# Editing a minibinder against a TetR-like C-terminal domain

The target is a TetR-like C-terminal domain-containing protein from Actinomycetes, and the sequence used may cover only one domain. The binding site is almost entirely helical, and the binder is a 94-residue minibinder. All structures and binding effects here are inferred by computation rather than observed.

Target sequence: MFTHIVDLPFATAEAPPALQEAFGELRETVRPLVRDDETEADLEALTEVFWGGLHGLVTLTRNGRFRPEHHDRRMALLLDRLSR

Starting binder: MSEEARREIIRDIARSLFVIAEGSEEEIERKAEELIEKAKRGLDEEERREVEEAGERVKRAIREAEPEDRRDIFIAFAGRLLGFFLEAAEAAEQ

Co-folded model of the target and the binder:
Amino acid sequence: MFTHIVDLPFATAEAPPALQEAFGELRETVRPLVRDDETEADLEALTEVFWGGLHGLVTLTRNGRFRPEHHDRRMALLLDRLSR
Amino acid sequence: MSEEARREIIRDIARSLFVIAEGSEEEIERKAEELIEKAKRGLDEEERREVEEAGERVKRAIREAEPEDRRDIFIAFAGRLLGFFLEAAEAAEQ
């Protein structure tokens, strides 16, 4: 199978359809934050960074790896850095 | 809406992610519905309609997904909702 890497809606074509759709929704939310000198590949990567950041916050909190008192601060920093 | 109210809604959304980290996959659809209602408190009428439409797609997606995928879908949706408040927070901080 051949696909253009920039045109892929998700990193793997084997991702469940519901997950591909959710990623696409997230991409469109991130698109306005992409800078003038950034490409579609940068948009894809930034979307993965945001989703990965949210996943990491959830997973590492679930596994007890994070200081509880930093929860609100971690989220605020993630959102602040994403929107700059 | 006041800046305090906006920050409180953002914190509520963020804390829903924490609750989901400890919750069962059986409850994820119900938690998604609760999150939608929280987010709507901070949105104008056009944004509320958009969130309701997206919320129905997400609830269907969660229902149809394998249990192990449901939390990932919820996390992406929470990110989408946070997006409505990122742009406004940016403007308020300038």

The starting binder meets the site mainly through helices 1 and 4. Each step edits the incumbent, the best design so far, and is compared with it. Edit names always refer to binder residues.

## Step 1: p.Glu87Arg

Predicted affinity class for p.Glu87Arg: unaltered. Binder Glu87, in helix 4, has no steady target contact, whereas arginine reaches target Pro32. This peripheral touch apparently adds little, and the starting design remains the incumbent.

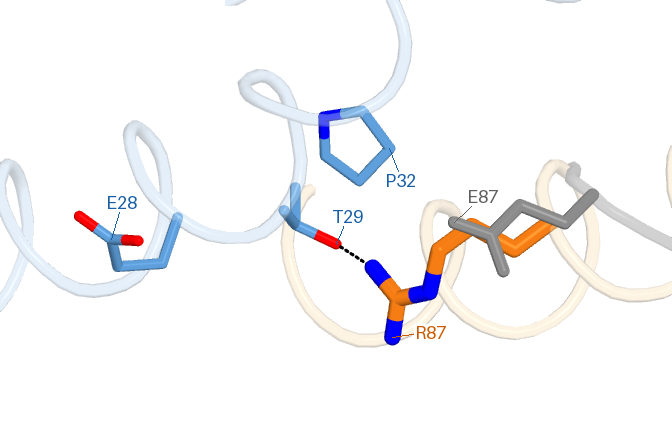
Binder p.Glu87Arg near target Glu28, Thr29 and Pro32, with the old side chain gray, the new one orange and target residues blue. The close-ups each come from a single predicted structure, whose polar contacts are dashed; only those that persist from model to model count as bonds in the text.

## Step 2: p.Phe85Tyr

Within helix 4, p.Phe85Tyr has a neutral influence on predicted binding. Neither ring holds a contact with the target, so the added hydroxyl has no partner there. The edit is dropped.

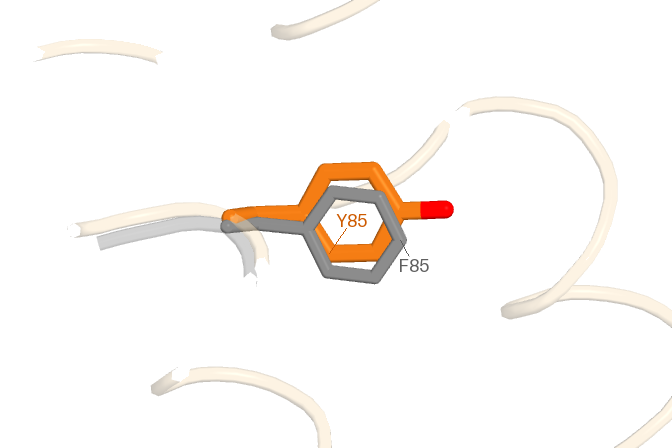
Binder p.Phe85Tyr, with no target residue close enough to draw.

## Step 3: p.Leu82Glu

As a variant of the incumbent, p.Leu82Glu is predicted to be a far weaker binder. The original helix 4 leucine rests against target Leu79; with glutamate, the complex cannot be modelled confidently. Burying a charge against a hydrophobic surface is the likely cost. Leucine stays.

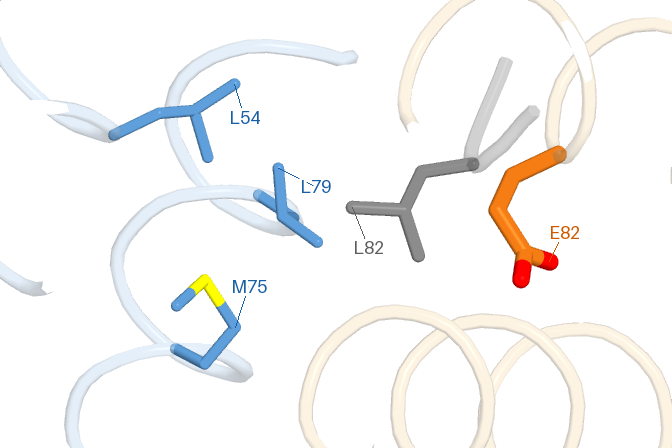
Binder p.Leu82Glu beside target Leu54, Met75 and Leu79.

## Step 4: p.Leu17Ser/p.Ala21Met

Predicted affinity class for p.Leu17Ser/p.Ala21Met: compromised. Binder Leu17 in helix 1 and Ala21 in the following loop both lie against target Val58, and Ala21 also meets target Arg62, including through a backbone hydrogen bond. The variant has no reliable placement on the target. Serine may remove useful hydrophobic surface, or methionine may crowd the loop. Neither is kept.

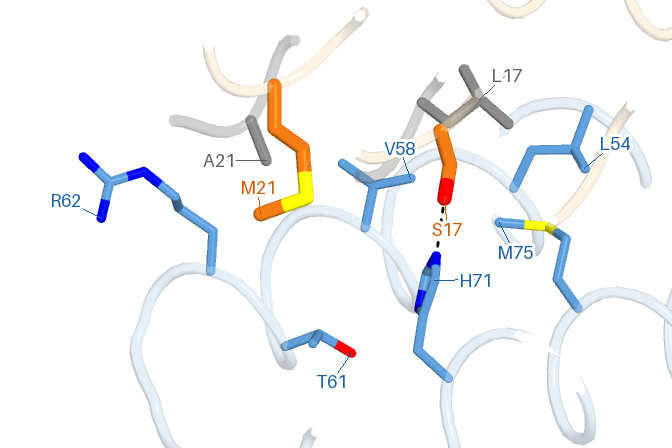
Binder p.Leu17Ser/p.Ala21Met near target Leu54, Val58, Thr61 and Arg62.

## Step 5: p.Gly83Ile

Within helix 4, p.Gly83Ile favors predicted binding. Glycine only grazes target Thr29, while isoleucine nestles against target Thr29, Val30, Leu33 and Phe50. Binder Arg80 also gains packing with target Leu26 and Thr29. The branched side chain appears to fill a vacant, largely nonpolar pocket, and this variant becomes the incumbent.

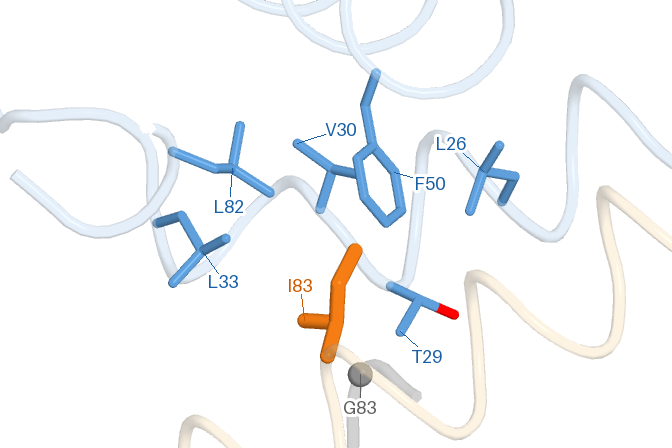
Binder p.Gly83Ile among target Thr29, Val30, Leu33 and Phe50.

## Step 6: p.Arg57Gly

The p.Arg57Gly variant is predicted to bind about as well as the incumbent. The edit removes a salt bridge from helix 3 to target Glu25. That pairing seems dispensable, perhaps because binder Arg80 engages the same glutamate. With nothing gained, Arg57 stays.

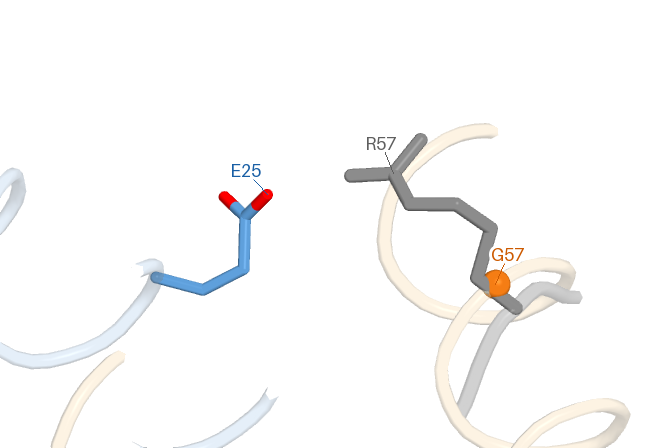
Binder p.Arg57Gly beside target Glu25.

## Step 7: p.Arg80Gly

Predicted affinity class for p.Arg80Gly: compromised. From helix 4, arginine lies along target Glu25, Leu26 and Thr29, forming a salt bridge with Glu25 and a hydrogen bond with Thr29. Glycine keeps only faint contact with Leu26 and Thr29. Lost packing, lost polar bonds and a more flexible helix could all contribute. Arginine is retained.

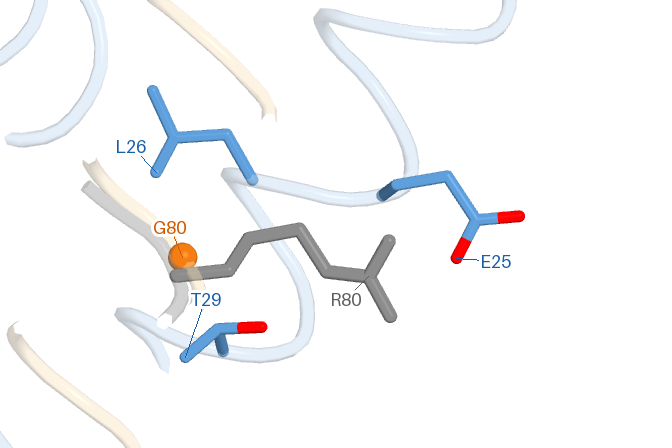
Binder p.Arg80Gly beside target Glu25, Leu26 and Thr29.

## Step 8: p.Phe18Tyr/p.Val19Lys

Within helix 1, p.Phe18Tyr/p.Val19Lys favors predicted binding. Tyrosine keeps phenylalanine's packing with target Thr61 and His71, adds target Leu57, and hydrogen bonds to target Arg74 and the His71 backbone. Binder position 19 holds no target contact before or after. The new hydroxyl is a plausible explanation, but neither edit is tested alone. Both enter the incumbent.

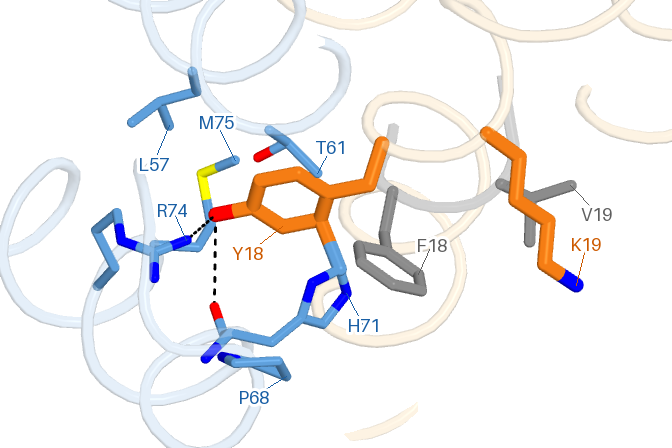
Binder p.Phe18Tyr/p.Val19Lys near target Leu57, Thr61, His71 and Arg74.

## Step 9: p.Ala61Leu

As a variant of the incumbent, p.Ala61Leu is predicted to be a stronger binder. The helix 3 alanine scarcely reaches target Ala18, whereas leucine covers target Ala18, Glu21 and Ala22. Salt bridges also appear from binder Arg57 to target Glu25 and from binder Arg60 to target Glu21. Leucine probably closes a gap above the small target alanines, and it is carried forward.

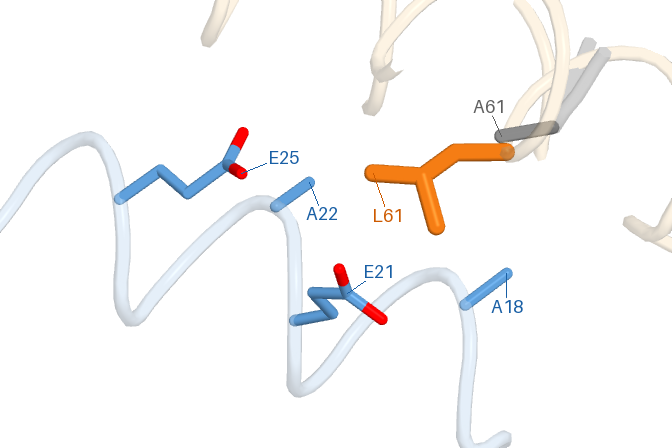
Binder p.Ala61Leu facing target Ala18, Glu21, Ala22 and Glu25.

## Step 10: p.Leu61Glu/p.Glu90Gln

Predicted affinity class for p.Leu61Glu/p.Glu90Gln: compromised. Glutamate at binder position 61 loses leucine's contacts with target Ala18 and Ala22 and brings negative charge close to target Glu21 and Glu25. In helix 4, glutamine gives up the hydrogen bond from binder Glu90 to target Ser83. Repulsion is a likely factor, though either edit may contribute. The incumbent stands.

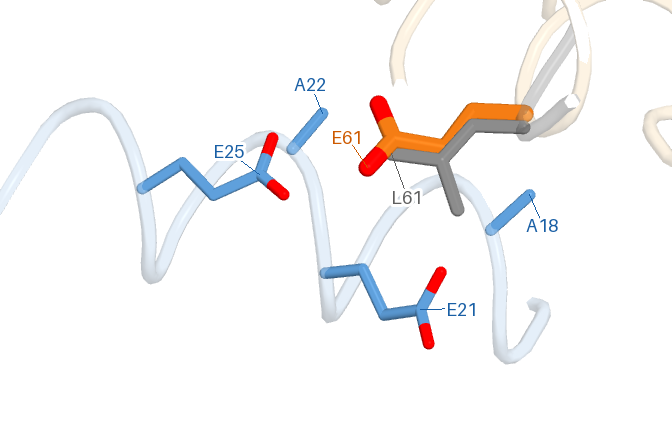
Binder p.Leu61Glu near target Ala18, Glu21, Ala22 and Glu25.

## Step 11: p.Leu61Glu/p.Ala76Thr

At the interface, p.Leu61Glu/p.Ala76Thr strongly disfavors predicted binding. Binder Glu61 again sits near the like charges of target Glu21 and Glu25. In helix 4, threonine keeps alanine's contacts with target Leu26 and Trp51 and adds target Ala22, but binder Asp72 loses its backbone hydrogen bond to Trp51. The branched threonine may disturb a close fit, compounding the repulsion. Both edits are discarded.

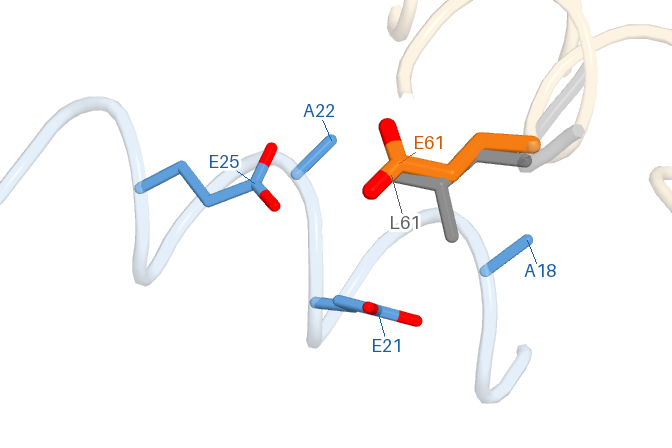
Binder p.Leu61Glu facing target Ala18, Glu21, Ala22 and Glu25.

## Step 12: p.Ile20Tyr/p.Arg80His

The p.Ile20Tyr/p.Arg80His variant is predicted to bind about as well as the incumbent. In the loop, tyrosine contacts target Val58 as isoleucine does, and binder Gly23 gains a backbone hydrogen bond to target Arg62. Histidine loses arginine's contacts with target Glu25 and Leu26 but keeps both packing and hydrogen bonding with target Thr29. The salt bridge may therefore be optional, unless the loop changes offset its loss. The incumbent is unchanged.

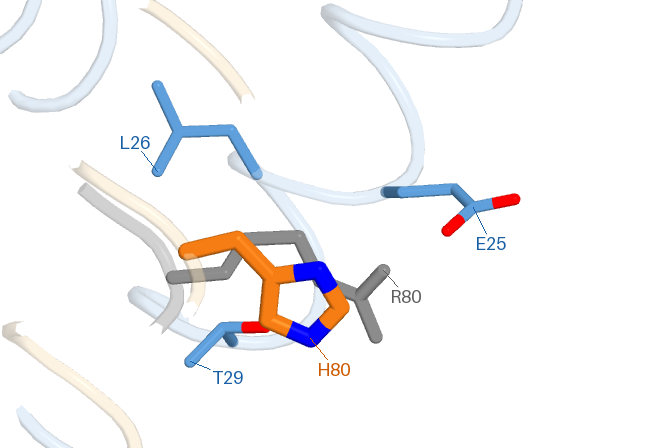
Binder p.Arg80His beside target Glu25, Leu26 and Thr29.

## Step 13: p.Gly79Phe/p.Ile83Phe

Predicted affinity class for p.Gly79Phe/p.Ile83Phe: severely compromised. Binder Gly79 in helix 4 only skims target Leu26, Phe50 and Leu54; phenylalanine presses against these and target Leu79. Binder Phe83 trades isoleucine's contacts with target Val30 and Leu82 for target Ser83, and the backbone bond from binder Asp72 to target Trp51 disappears. Despite the added contacts, rings on successive helical turns probably overfill the space. Neither is kept.

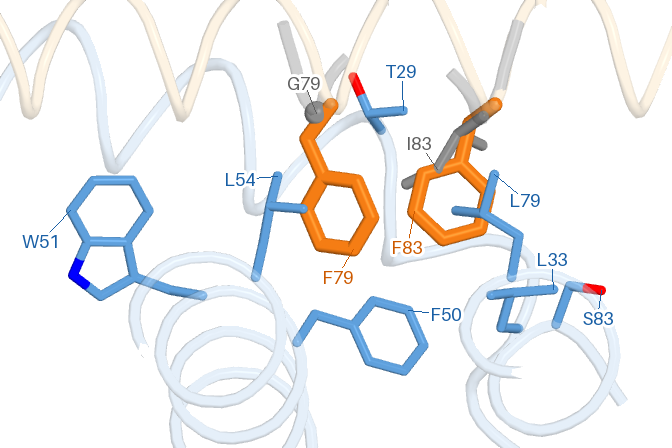
Binder p.Gly79Phe/p.Ile83Phe among target Thr29, Leu33, Phe50, Leu54 and Leu79.

## Step 14: p.Ala21Asp/p.Leu86Trp

At the interface, p.Ala21Asp/p.Leu86Trp favors predicted binding. Aspartate adds a salt bridge to the loop's existing contact with target Arg62. In helix 4, tryptophan extends leucine's contact with target Leu79 to target Ala76 and Asp80. Binder Arg71 also gains hydrogen bonds to target His55 and Thr59. Charge pairing and broader coverage could both help, and the pair joins the incumbent.

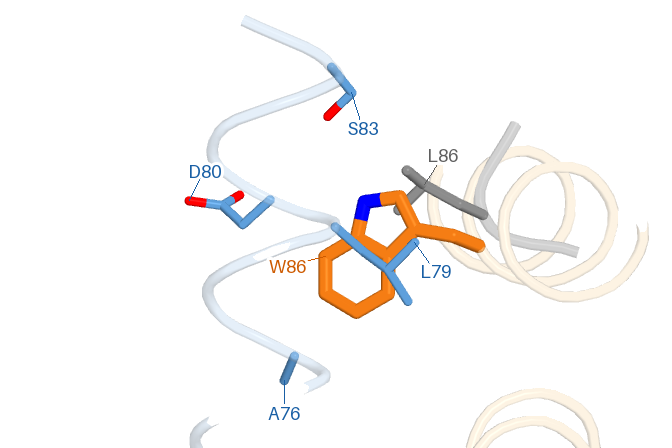
Binder p.Leu86Trp against target Ala76, Leu79, Asp80 and Ser83.

## Step 15: p.Arg15Ser/p.Arg80Pro

As a variant of the incumbent, p.Arg15Ser/p.Arg80Pro is predicted to be a far weaker binder. Serine removes the helix 1 salt bridge to target Asp72. Proline still touches target Leu26 and Thr29 but loses arginine's polar bonds to target Glu25 and Thr29. It may also distort helix 4, although the two edits' effects cannot be separated. Both arginines stay.

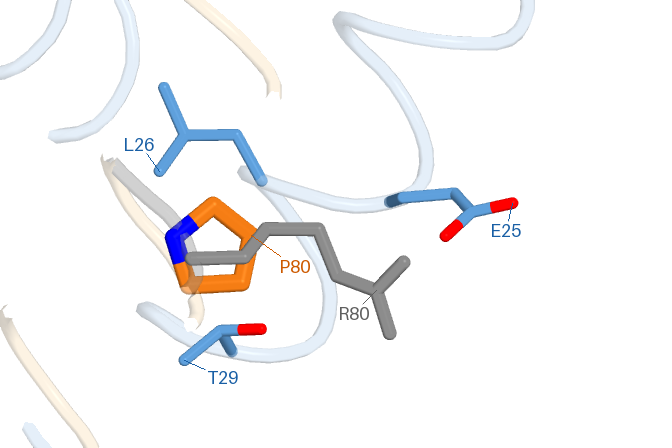
Binder p.Arg80Pro beside target Glu25, Leu26 and Thr29.

## Step 16: p.Ile75Ala/p.Arg80Asp

Predicted affinity class for p.Ile75Ala/p.Arg80Asp: severely compromised. Binder Ile75 in helix 4 spans target Trp51, Leu54 and His55, while alanine reaches only Trp51. Aspartate still hydrogen bonds to target Thr29 but loses arginine's packing there and its salt bridge to target Glu25. Nearby hydrogen bonds from binder Arg71 and Asp72 also vanish. A cavity and a reversed charge plausibly share the cost, and the incumbent stands.

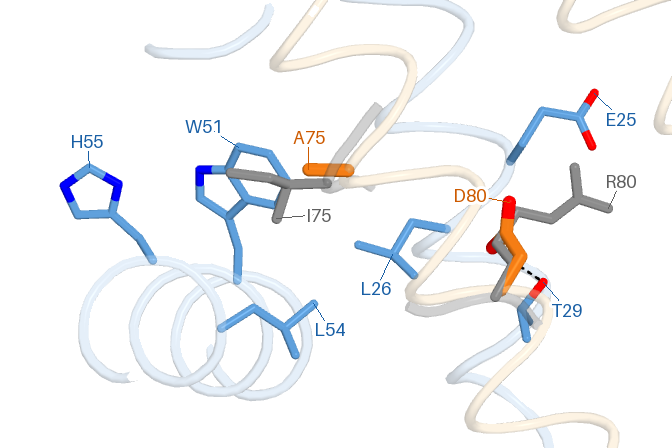
Binder p.Ile75Ala/p.Arg80Asp near target Glu25, Thr29, Trp51, Leu54 and His55.

## Step 17: p.Leu61Ala/p.Trp86Leu

At the interface, p.Leu61Ala/p.Trp86Leu disfavors predicted binding. Both positions revert to their starting residues. Alanine withdraws from target Glu21 and Ala22 and merely brushes target Ala18, while leucine gives up tryptophan's broad contact and only grazes target Leu79 and Ser83. The result agrees with step 9 but does not isolate tryptophan's contribution. The larger side chains stay.

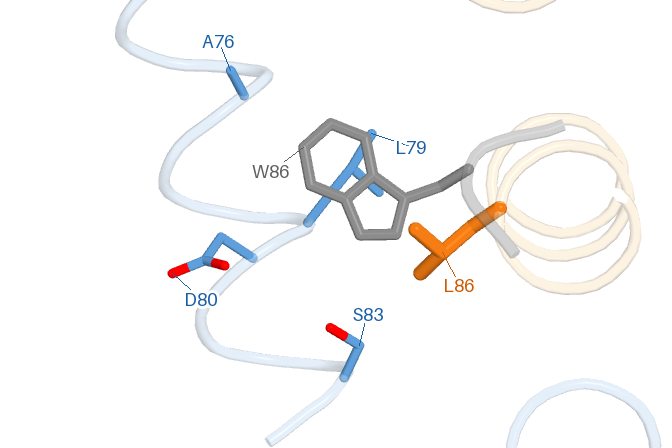
Binder p.Trp86Leu beside target Ala76, Leu79, Asp80 and Ser83.

## Step 18: p.Arg60Asn

The p.Arg60Asn variant is predicted to bind about as well as the incumbent. Asparagine loses the helix 3 salt bridge to target Glu21 and forms no lasting replacement. As at binder position 57, this ion pair seems to contribute little. Arg60 stays.

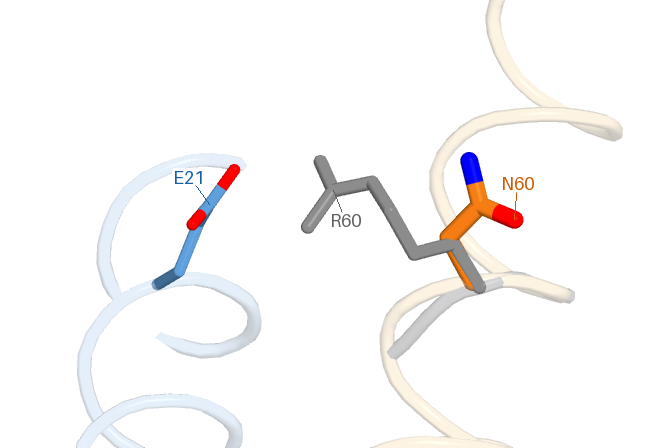
Binder p.Arg60Asn beside target Glu21.

## The resulting design

The best design is the incumbent from step 14, p.Phe18Tyr/p.Val19Lys/p.Ala21Asp/p.Ala61Leu/p.Gly83Ile/p.Leu86Trp. It is predicted to bind far better than the starting design, with a confidently modelled interface.

Final binder: MSEEARREIIRDIARSLYKIDEGSEEEIERKAEELIEKAKRGLDEEERREVEEAGERVKRLIREAEPEDRRDIFIAFAGRLLIFFWEAAEAAEQ

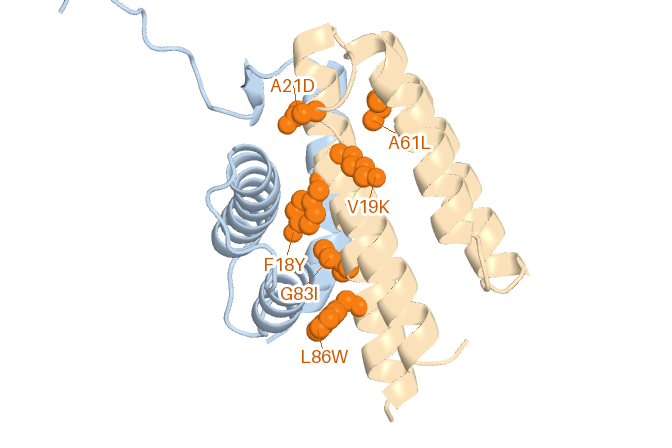
The final complex, with the target pale blue, the binder pale orange and side chains that differ from the start as orange spheres.

## What this target wants from a binder

The predictions favor well-fitted hydrophobic side chains, centered on helix 4. The clearest cases are binder Leu82 against target Leu79, binder Ile83 by target Thr29 and Phe50, and, from helix 3, binder Leu61 over target Ala18 and Ala22. Binder position 80 does best with a side chain that both packs and hydrogen bonds at target Thr29, as arginine and histidine do.

Paired edits give less certain support for binder Tyr18 near target His71, Asp21 opposite target Arg62 and Trp86 over target Leu79, and for retaining binder Arg15, Leu17 and Ile75. The salt bridges from binder positions 57 and 60 are individually dispensable, and the edits tried at binder positions 85 and 87 make little difference.

The predictions argue against glutamate at binder position 82 and glycine at 80. From combined edits, they also caution against negative charge at binder positions 61 and 80, near the target's glutamates, against proline at 80, and against extra bulk at 76 or at 79 and 83 together.